The target is a RimJ/RimL family protein N-acetyltransferase from Thermomonosporaceae: MGTARGFYPGPMRTLSTARLELRSWEEGFEDDLFRLSSDERMMRFIGDGRPWSRERTAERHQACLRHWEQYGFGWRGIFDRGDFAGVAALNRLGTKVPGIEEDAIEIGWWVAPEAWGRGLATETALALRDDAFGELGAQRLAARYQPGNEASGRIMVKIGMRAYGDTVGTAGEPVRVCELRRADWEALRP

The starting binder is an antibody Fv: VH: EVQLVQSGAEVKKPGASVKVSCKASGYNILVFFMHWVRQAPGQGLEWIGYIFADNGFTTYRRKFQGRVTMTADTSTSTVYMELSSLRSEDTAVYYCARGAERVFFFDYWGQGTLVTVSS VL: DVQVTQSPSSLSASVGDRVTITCRSSQSLKKDSVIDYLSWYLHKPGKAPQLLIYEASNRFSGVPDRFSGSGSGTDFTLTISSLQPEDFATYYCQQYYDDIITFGQGTKVEIK

In silico complex, binder last:
């Protein structure tokens, strides 16, 4: 059991929602990730919009494992009644958004297209938001999306985020940024 | 089974307010937007706005801005629409409707609430 | 605001007839070159509207296959291949291109 912070946030910790288990990233998730990353509907608003090769997917998979080793949190697999349904992402923001501190937490989600329309992305986003602020002690969340991905923008509104600004992604694509500060998250709680 | 059940018909005088309720069951209202749509006699459907019940976020059509207020009681899975400064042209059947998760087509609707504004 | 206009405003038909209703948008409803953000509803007096078609051509769960949607961009059609007694109603198209929702004025399908 390894942790970057001296308490136990390690790979065995599962987040639970009403319908979902969000399991820490494991060696066995690469094929599940590839099923998502090779799907045109899934990838339309990610990077250049093209499905990933197996090699590109393997690189992301390894980066997910390394993030857990380094920080004690990271991407999780979304499981609905035992079936892989997507990705729940928390990671260090780094330098991706000028003007937001590098140790802010970035939040994201990828729900398999077959599972769309059931509210799973929203349910995931709410659980990740609360874990980031509650367990991980985040001071600010950031989320990024391409302007045409209005479904993701609407989920950001649902979890209490507000517009921050615009930037560009690594493929030169337009990217909108939303944020949520701890004080505003605390105001959402009854 | 998703169901949206609305409060009963109301008769109001001009200048009053009306508050219509919509109780949801069969799904979690904290994960979907709820919309309100009305139909005046002899007219088509007119969208009013939406609320996200979990955080109270609202958007209203400009025509209704300043007269409409949407609220939610998450403990009873109920959303409310209040329309103030009523006029005779506000006579209509008012519907709540659940927005689909990703986009704003309406997959489930309430039965409608007739609001009559007459002197 | 994006406007949608239906044609005809009303029509008379008999059970078994093929019925077509058109919906025209003031701008393209195709987003990101893939999906048309148009839906169709059936509405009877005293009842809630019922979703028939979403994304221009996808039948909602439980909708009989005599209902079909077609078209793209600015021009859309709802077709009822063989009209049944329960299909006499008013039909509405709706655009959901952005956060501001508009409906067509409606098409009343009456028994001849």

The site takes in a target helix bearing Glu150, Arg154 and Lys158, and a neighbouring loop, Trp116 to Gly119, that leads into another helix. Numbering runs sequentially along each chain and follows no antibody scheme. All structures and binding changes here are computed, and none has been checked by experiment. Each mutant is compared with the template, the best design up to that point.

We begin in CDR-H1 with heavy phenylalanine 33 to methionine, replacing a ring that lies against target Arg154 and Lys158. The mutant is worth a look because it is predicted to impair binding severely. It has no reliable pose, so I can only infer that a flat ring supports those long side chains better than a flexible thioether does.

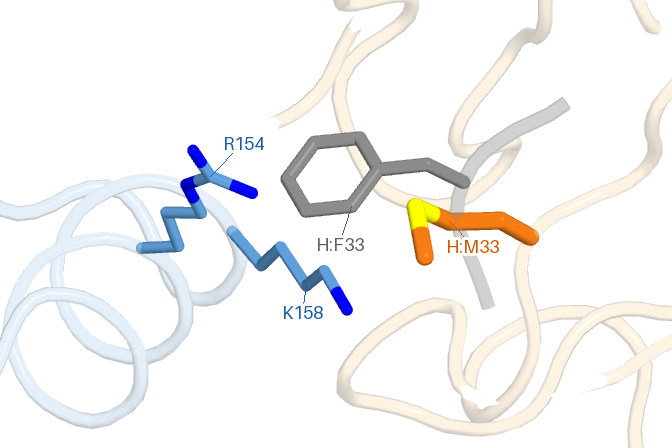
Heavy phenylalanine 33 to methionine, with the old side chain gray, the new one orange, and target Arg154 and Lys158 blue. These views use one predicted model apiece and draw its polar contacts as dashes; the text follows the consensus of the predictions, so the two can differ.

Heavy phenylalanine 104 to tyrosine alters a CDR-H3 ring that also rests on target Arg154. When binding is assessed, the mutant is predicted to hold far less strongly than the template. Its placement is uncertain, but the only addition is a hydroxyl, which may lack room or a hydrogen-bond partner.

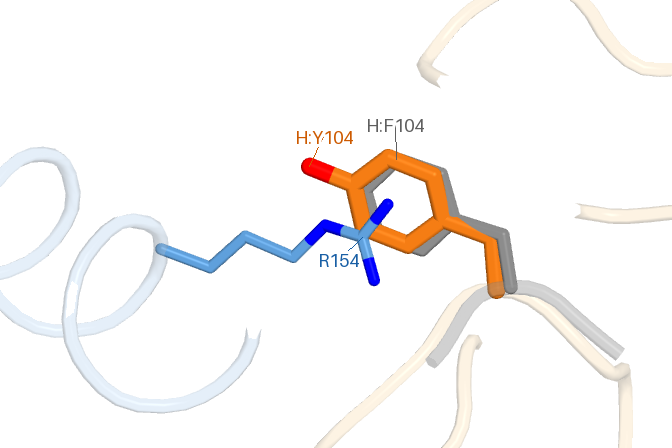
Heavy phenylalanine 104 to tyrosine, beside target Arg154.

In CDR-H2, heavy asparagine 55 to arginine replaces an amide that hydrogen-bonds to the backbone of target Val157 and Lys158. The predicted consequence is greatly weakened binding. No dependable complex emerges; arginine is probably too long to make the same close approach to the main chain.

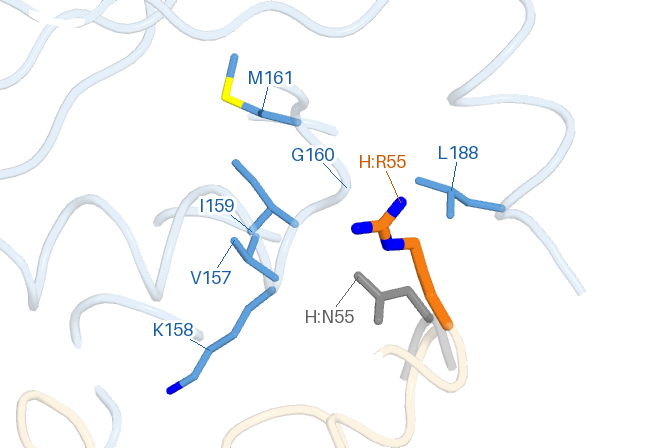
Heavy asparagine 55 to arginine, with target Val157 through Met161 and Leu188.

Heavy phenylalanine 32 to leucine changes the CDR-H1 residue that sits against target Gly119. Modelling suggests that this loosens binding sharply relative to the template, and it leaves the pose unresolved. Glycine exposes the backbone, which a ring plausibly covers better than a branched side chain.

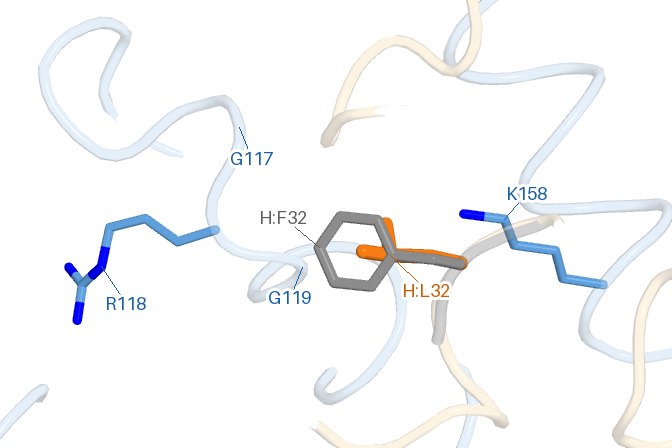
Heavy phenylalanine 32 to leucine, laid onto the template's pose, with target Gly117, Arg118, Gly119 and Lys158.

Heavy aspartate 54 to glutamate lengthens a CDR-H2 side chain that only grazes target Leu126, Arg129 and Lys158. This one merits attention because it improves predicted binding, and it becomes the template. Heavy Glu54 lies against Leu126 and forms a salt bridge with Arg129, so the extra methylene seems to supply the reach that aspartate lacked.

Nearby, heavy Val31, Phe32 and Asn55 pick up contacts with target Glu123, Arg118 and Leu188, respectively. Heavy Asn55 gives up its hydrogen bond to target Val157, and light Asp32 leaves target Phe45.

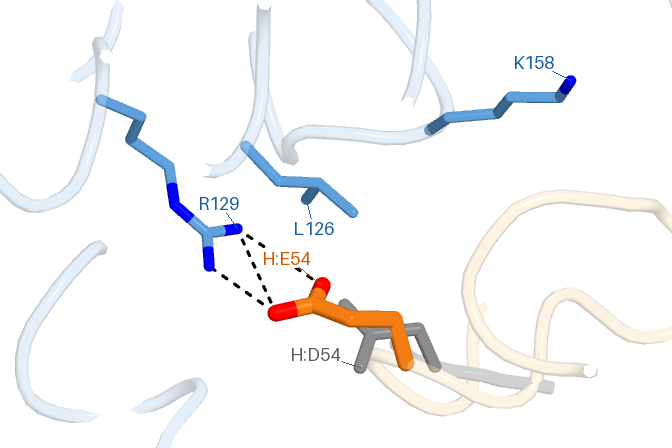
Heavy aspartate 54 to glutamate, with target Leu126, Arg129 and Lys158.

Heavy phenylalanine 57 to leucine removes a CDR-H2 ring that leans on target Val157. The mutant is computed to bind more strongly than the template, and is carried forward with heavy Glu54. The leucine hardly reaches Val157, so the contacts do not explain the gain.

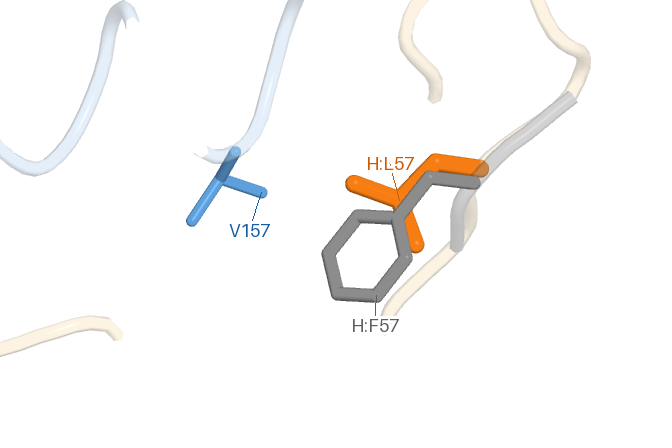
Heavy phenylalanine 57 to leucine, beside target Val157.

In CDR-L1, light lysine 31 to histidine replaces a residue that lies along target Glu150 and forms a salt bridge with it. The expected consequence is weaker binding, so the lysine stays. Histidine touches and hydrogen-bonds to both Glu150 and the backbone of target Gly148, but the salt bridge is gone, as is the template's packing of light Tyr37 against Glu150. The new contacts of a mostly neutral ring apparently fail to cover those losses.

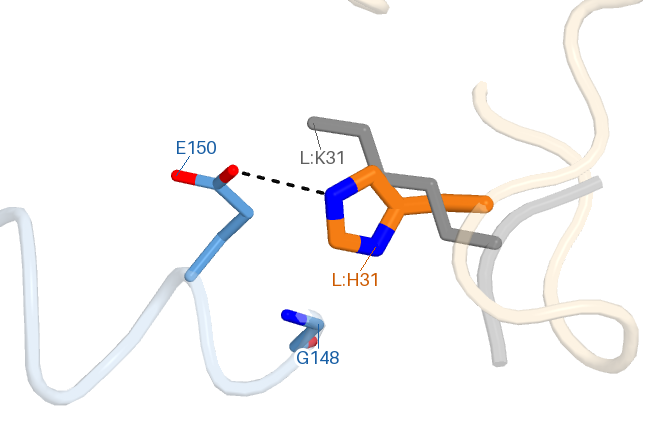
Light lysine 31 to histidine, with target Gly148 and Glu150.

Back in CDR-H2, heavy phenylalanine 52 to methionine exchanges a ring that presses on target Lys158. The calculation points to much looser binding than the template's, with no trustworthy pose. I suspect the lysine's aliphatic stem needs a broad, rigid face to lie on.

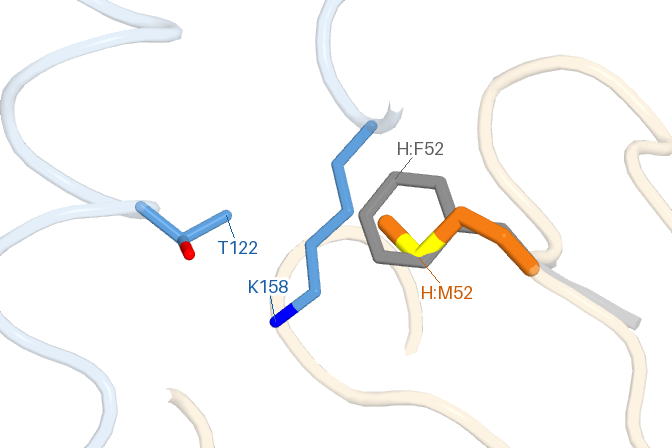
Heavy phenylalanine 52 to methionine, with target Thr122 and Lys158.

Heavy phenylalanine 52 to leucine puts a branched side chain at that same contact with target Lys158. It is instructive because it, too, badly impairs predicted binding. The geometry is again uncertain, but two hydrophobic replacements faring so poorly suggests that the ring's size or aromatic character matters.

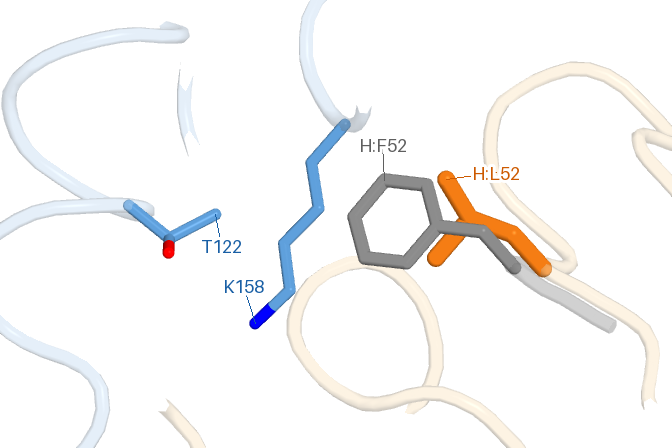
Heavy phenylalanine 52 to leucine, with target Thr122 and Lys158.

Heavy glutamate 101 to methionine removes a CDR-H3 carboxylate that nestles against the target loop and hydrogen-bonds to the backbone of Gly117, Gly119 and Ala121. The glutamate's own backbone bonds to target Lys158. Assessed against the template, the mutant is predicted to bind far less strongly. It cannot be placed with confidence, but methionine presumably offers the loop's amide groups no comparable acceptor.

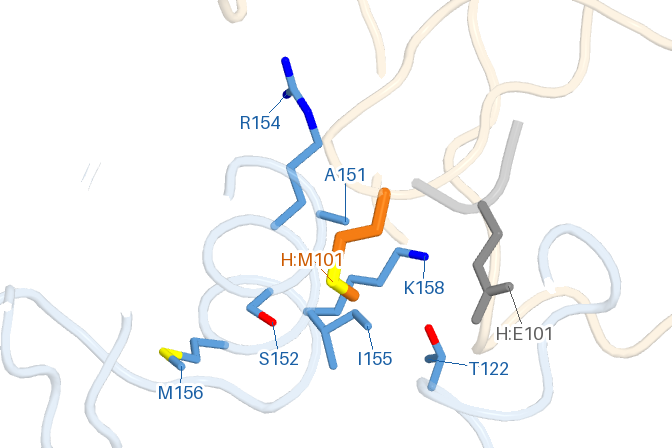
Heavy glutamate 101 to methionine, laid onto the template's pose, with target residues including Thr122, Ala151, Arg154, Ile155 and Lys158.

Heavy glycine 99 to glutamate adds a side chain at a CDR-H3 position with no persistent target contact. The computed consequence is greatly strengthened binding, and the substitution joins the template. Heavy Glu99 forms a salt bridge with target Arg154, and this charge pairing is the likeliest source of the gain.

The surroundings also adjust. Heavy Phe33 regains contact with Arg154, heavy Val103 settles against target Ala151 and Arg154, and heavy Arg102 draws away from target Trp116 and Ala151.

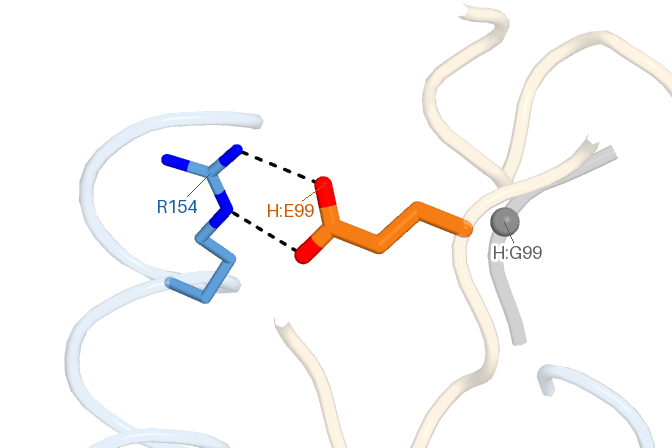
Heavy glycine 99 to glutamate, beside target Arg154.

Light aspartate 32 to glutamate extends a CDR-L1 residue whose backbone now hydrogen-bonds to target Arg176. The modelled complex suggests essentially no change in binding, and the template keeps its aspartate. The glutamate merely brushes target Pro147, Glu150 and Arg176, so the lost hydrogen bond probably contributes little.

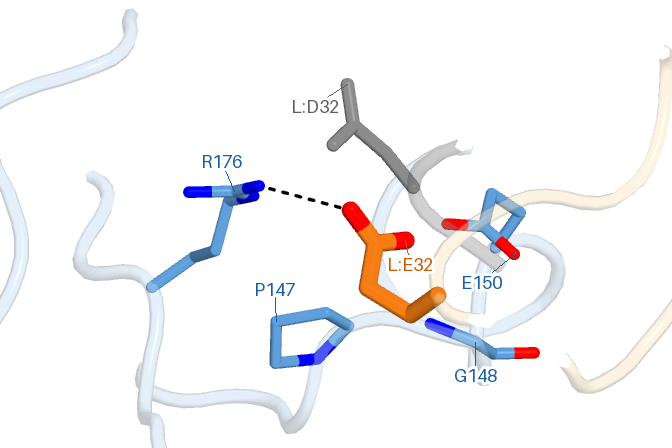
Light aspartate 32 to glutamate, with the template laid onto the mutant's pose, near target Pro147, Gly148, Glu150 and Arg176.

Heavy arginine 102 to asparagine shortens a CDR-H3 residue that by now only skims target Trp116. Its interest is that predicted binding scarcely moves, so the template stands. Asparagine finds no lasting partner, and it seems that neither the arginine's length nor its charge counts for much in this setting.

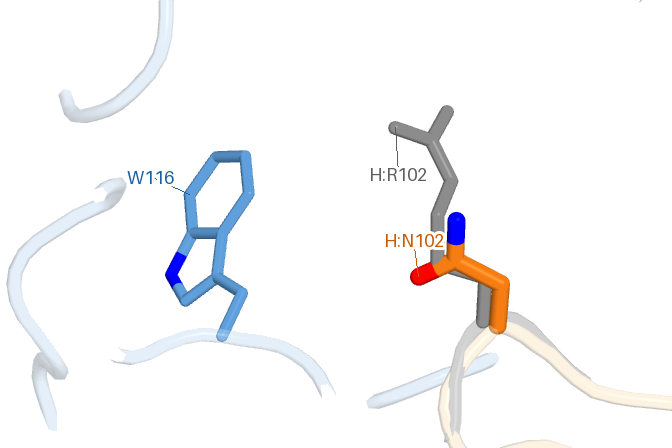
Heavy arginine 102 to asparagine, with target Trp116.

Heavy glutamate 101 to arginine reverses the charge of a residue that, in the current template, touches target Gly117 and hydrogen-bonds to the backbone of Gly117 and Gly119. This mutant is expected to bind much more weakly than the template. There is no credible pose to inspect, but arginine, like methionine, lacks the acceptor oxygens that this loop appears to need.

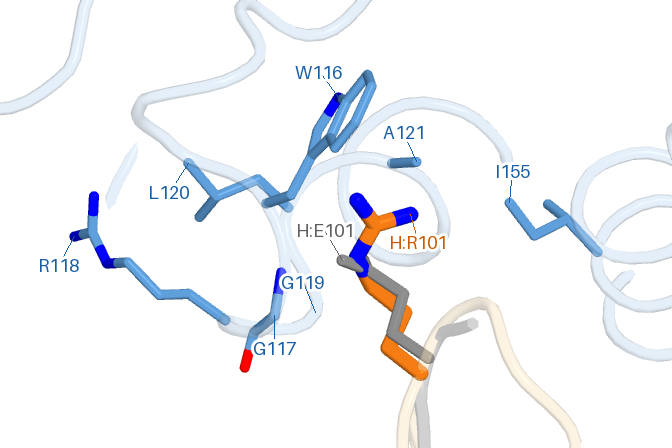
Heavy glutamate 101 to arginine, with target Trp116 through Ala121 and Ile155.

Heavy valine 103 to glycine deletes the CDR-H3 side chain resting on target Ala151 and Arg154. The predicted consequence is roughly preserved binding, and valine is retained. Glycine makes no stable contact, while heavy Glu101 gains a hydrogen bond to the backbone of target Arg118. Either that bond compensates or the valine's packing is worth little.

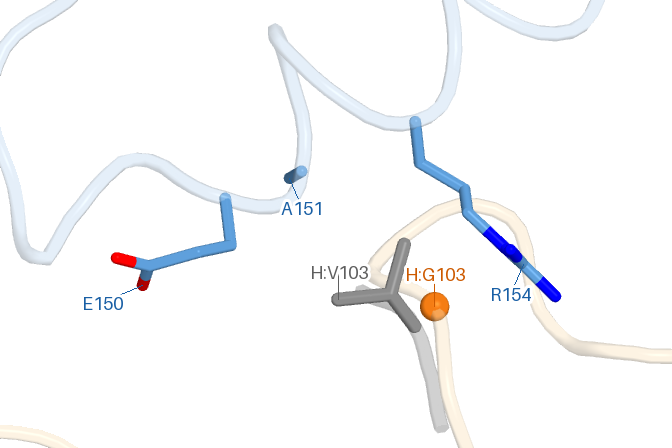
Heavy valine 103 to glycine, with target Glu150, Ala151 and Arg154.

The top-ranked design combines three heavy-chain substitutions: aspartate 54 to glutamate, phenylalanine 57 to leucine and glycine 99 to glutamate. It is predicted to bind far better than the starting Fv, and its interface is modelled with confidence.

Its sequence is: VH: EVQLVQSGAEVKKPGASVKVSCKASGYNILVFFMHWVRQAPGQGLEWIGYIFAENGLTTYRRKFQGRVTMTADTSTSTVYMELSSLRSEDTAVYYCAREAERVFFFDYWGQGTLVTVSS VL: DVQVTQSPSSLSASVGDRVTITCRSSQSLKKDSVIDYLSWYLHKPGKAPQLLIYEASNRFSGVPDRFSGSGSGTDFTLTISSLQPEDFATYYCQQYYDDIITFGQGTKVEIK

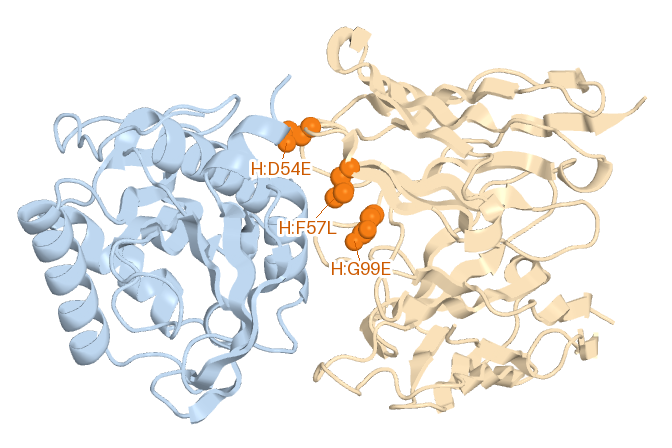
The whole final complex, with the target pale blue, the binder pale orange, and side chains that differ from the start as orange spheres.

For this target, the predictions favor carboxylates with the reach to meet their partners. Heavy Glu99 and light Asp99 both pair with target Arg154, heavy Glu54 pairs with target Arg129 and Arg189, and heavy Glu101 accepts hydrogen bonds from the target backbone at Gly117 and Gly119. They also favor phenylalanine at heavy 33, 52 and 104, around target Arg154 and Lys158, and at heavy 32, over the glycine-rich loop. A short amide suits heavy 55, beside the backbone of target Lys158.

Leucine is preferred to phenylalanine at heavy 57, and lysine to histidine at light 31, though neither position makes a steady contact in the final model. Light 32 and heavy 102 and 103 each tolerate the one substitution tried. What the predictions warn against is trading the rings at heavy 32, 33 or 52 for nonaromatic side chains, adding a hydroxyl at heavy 104, putting arginine at heavy 55, or giving up the carboxylate at heavy 101.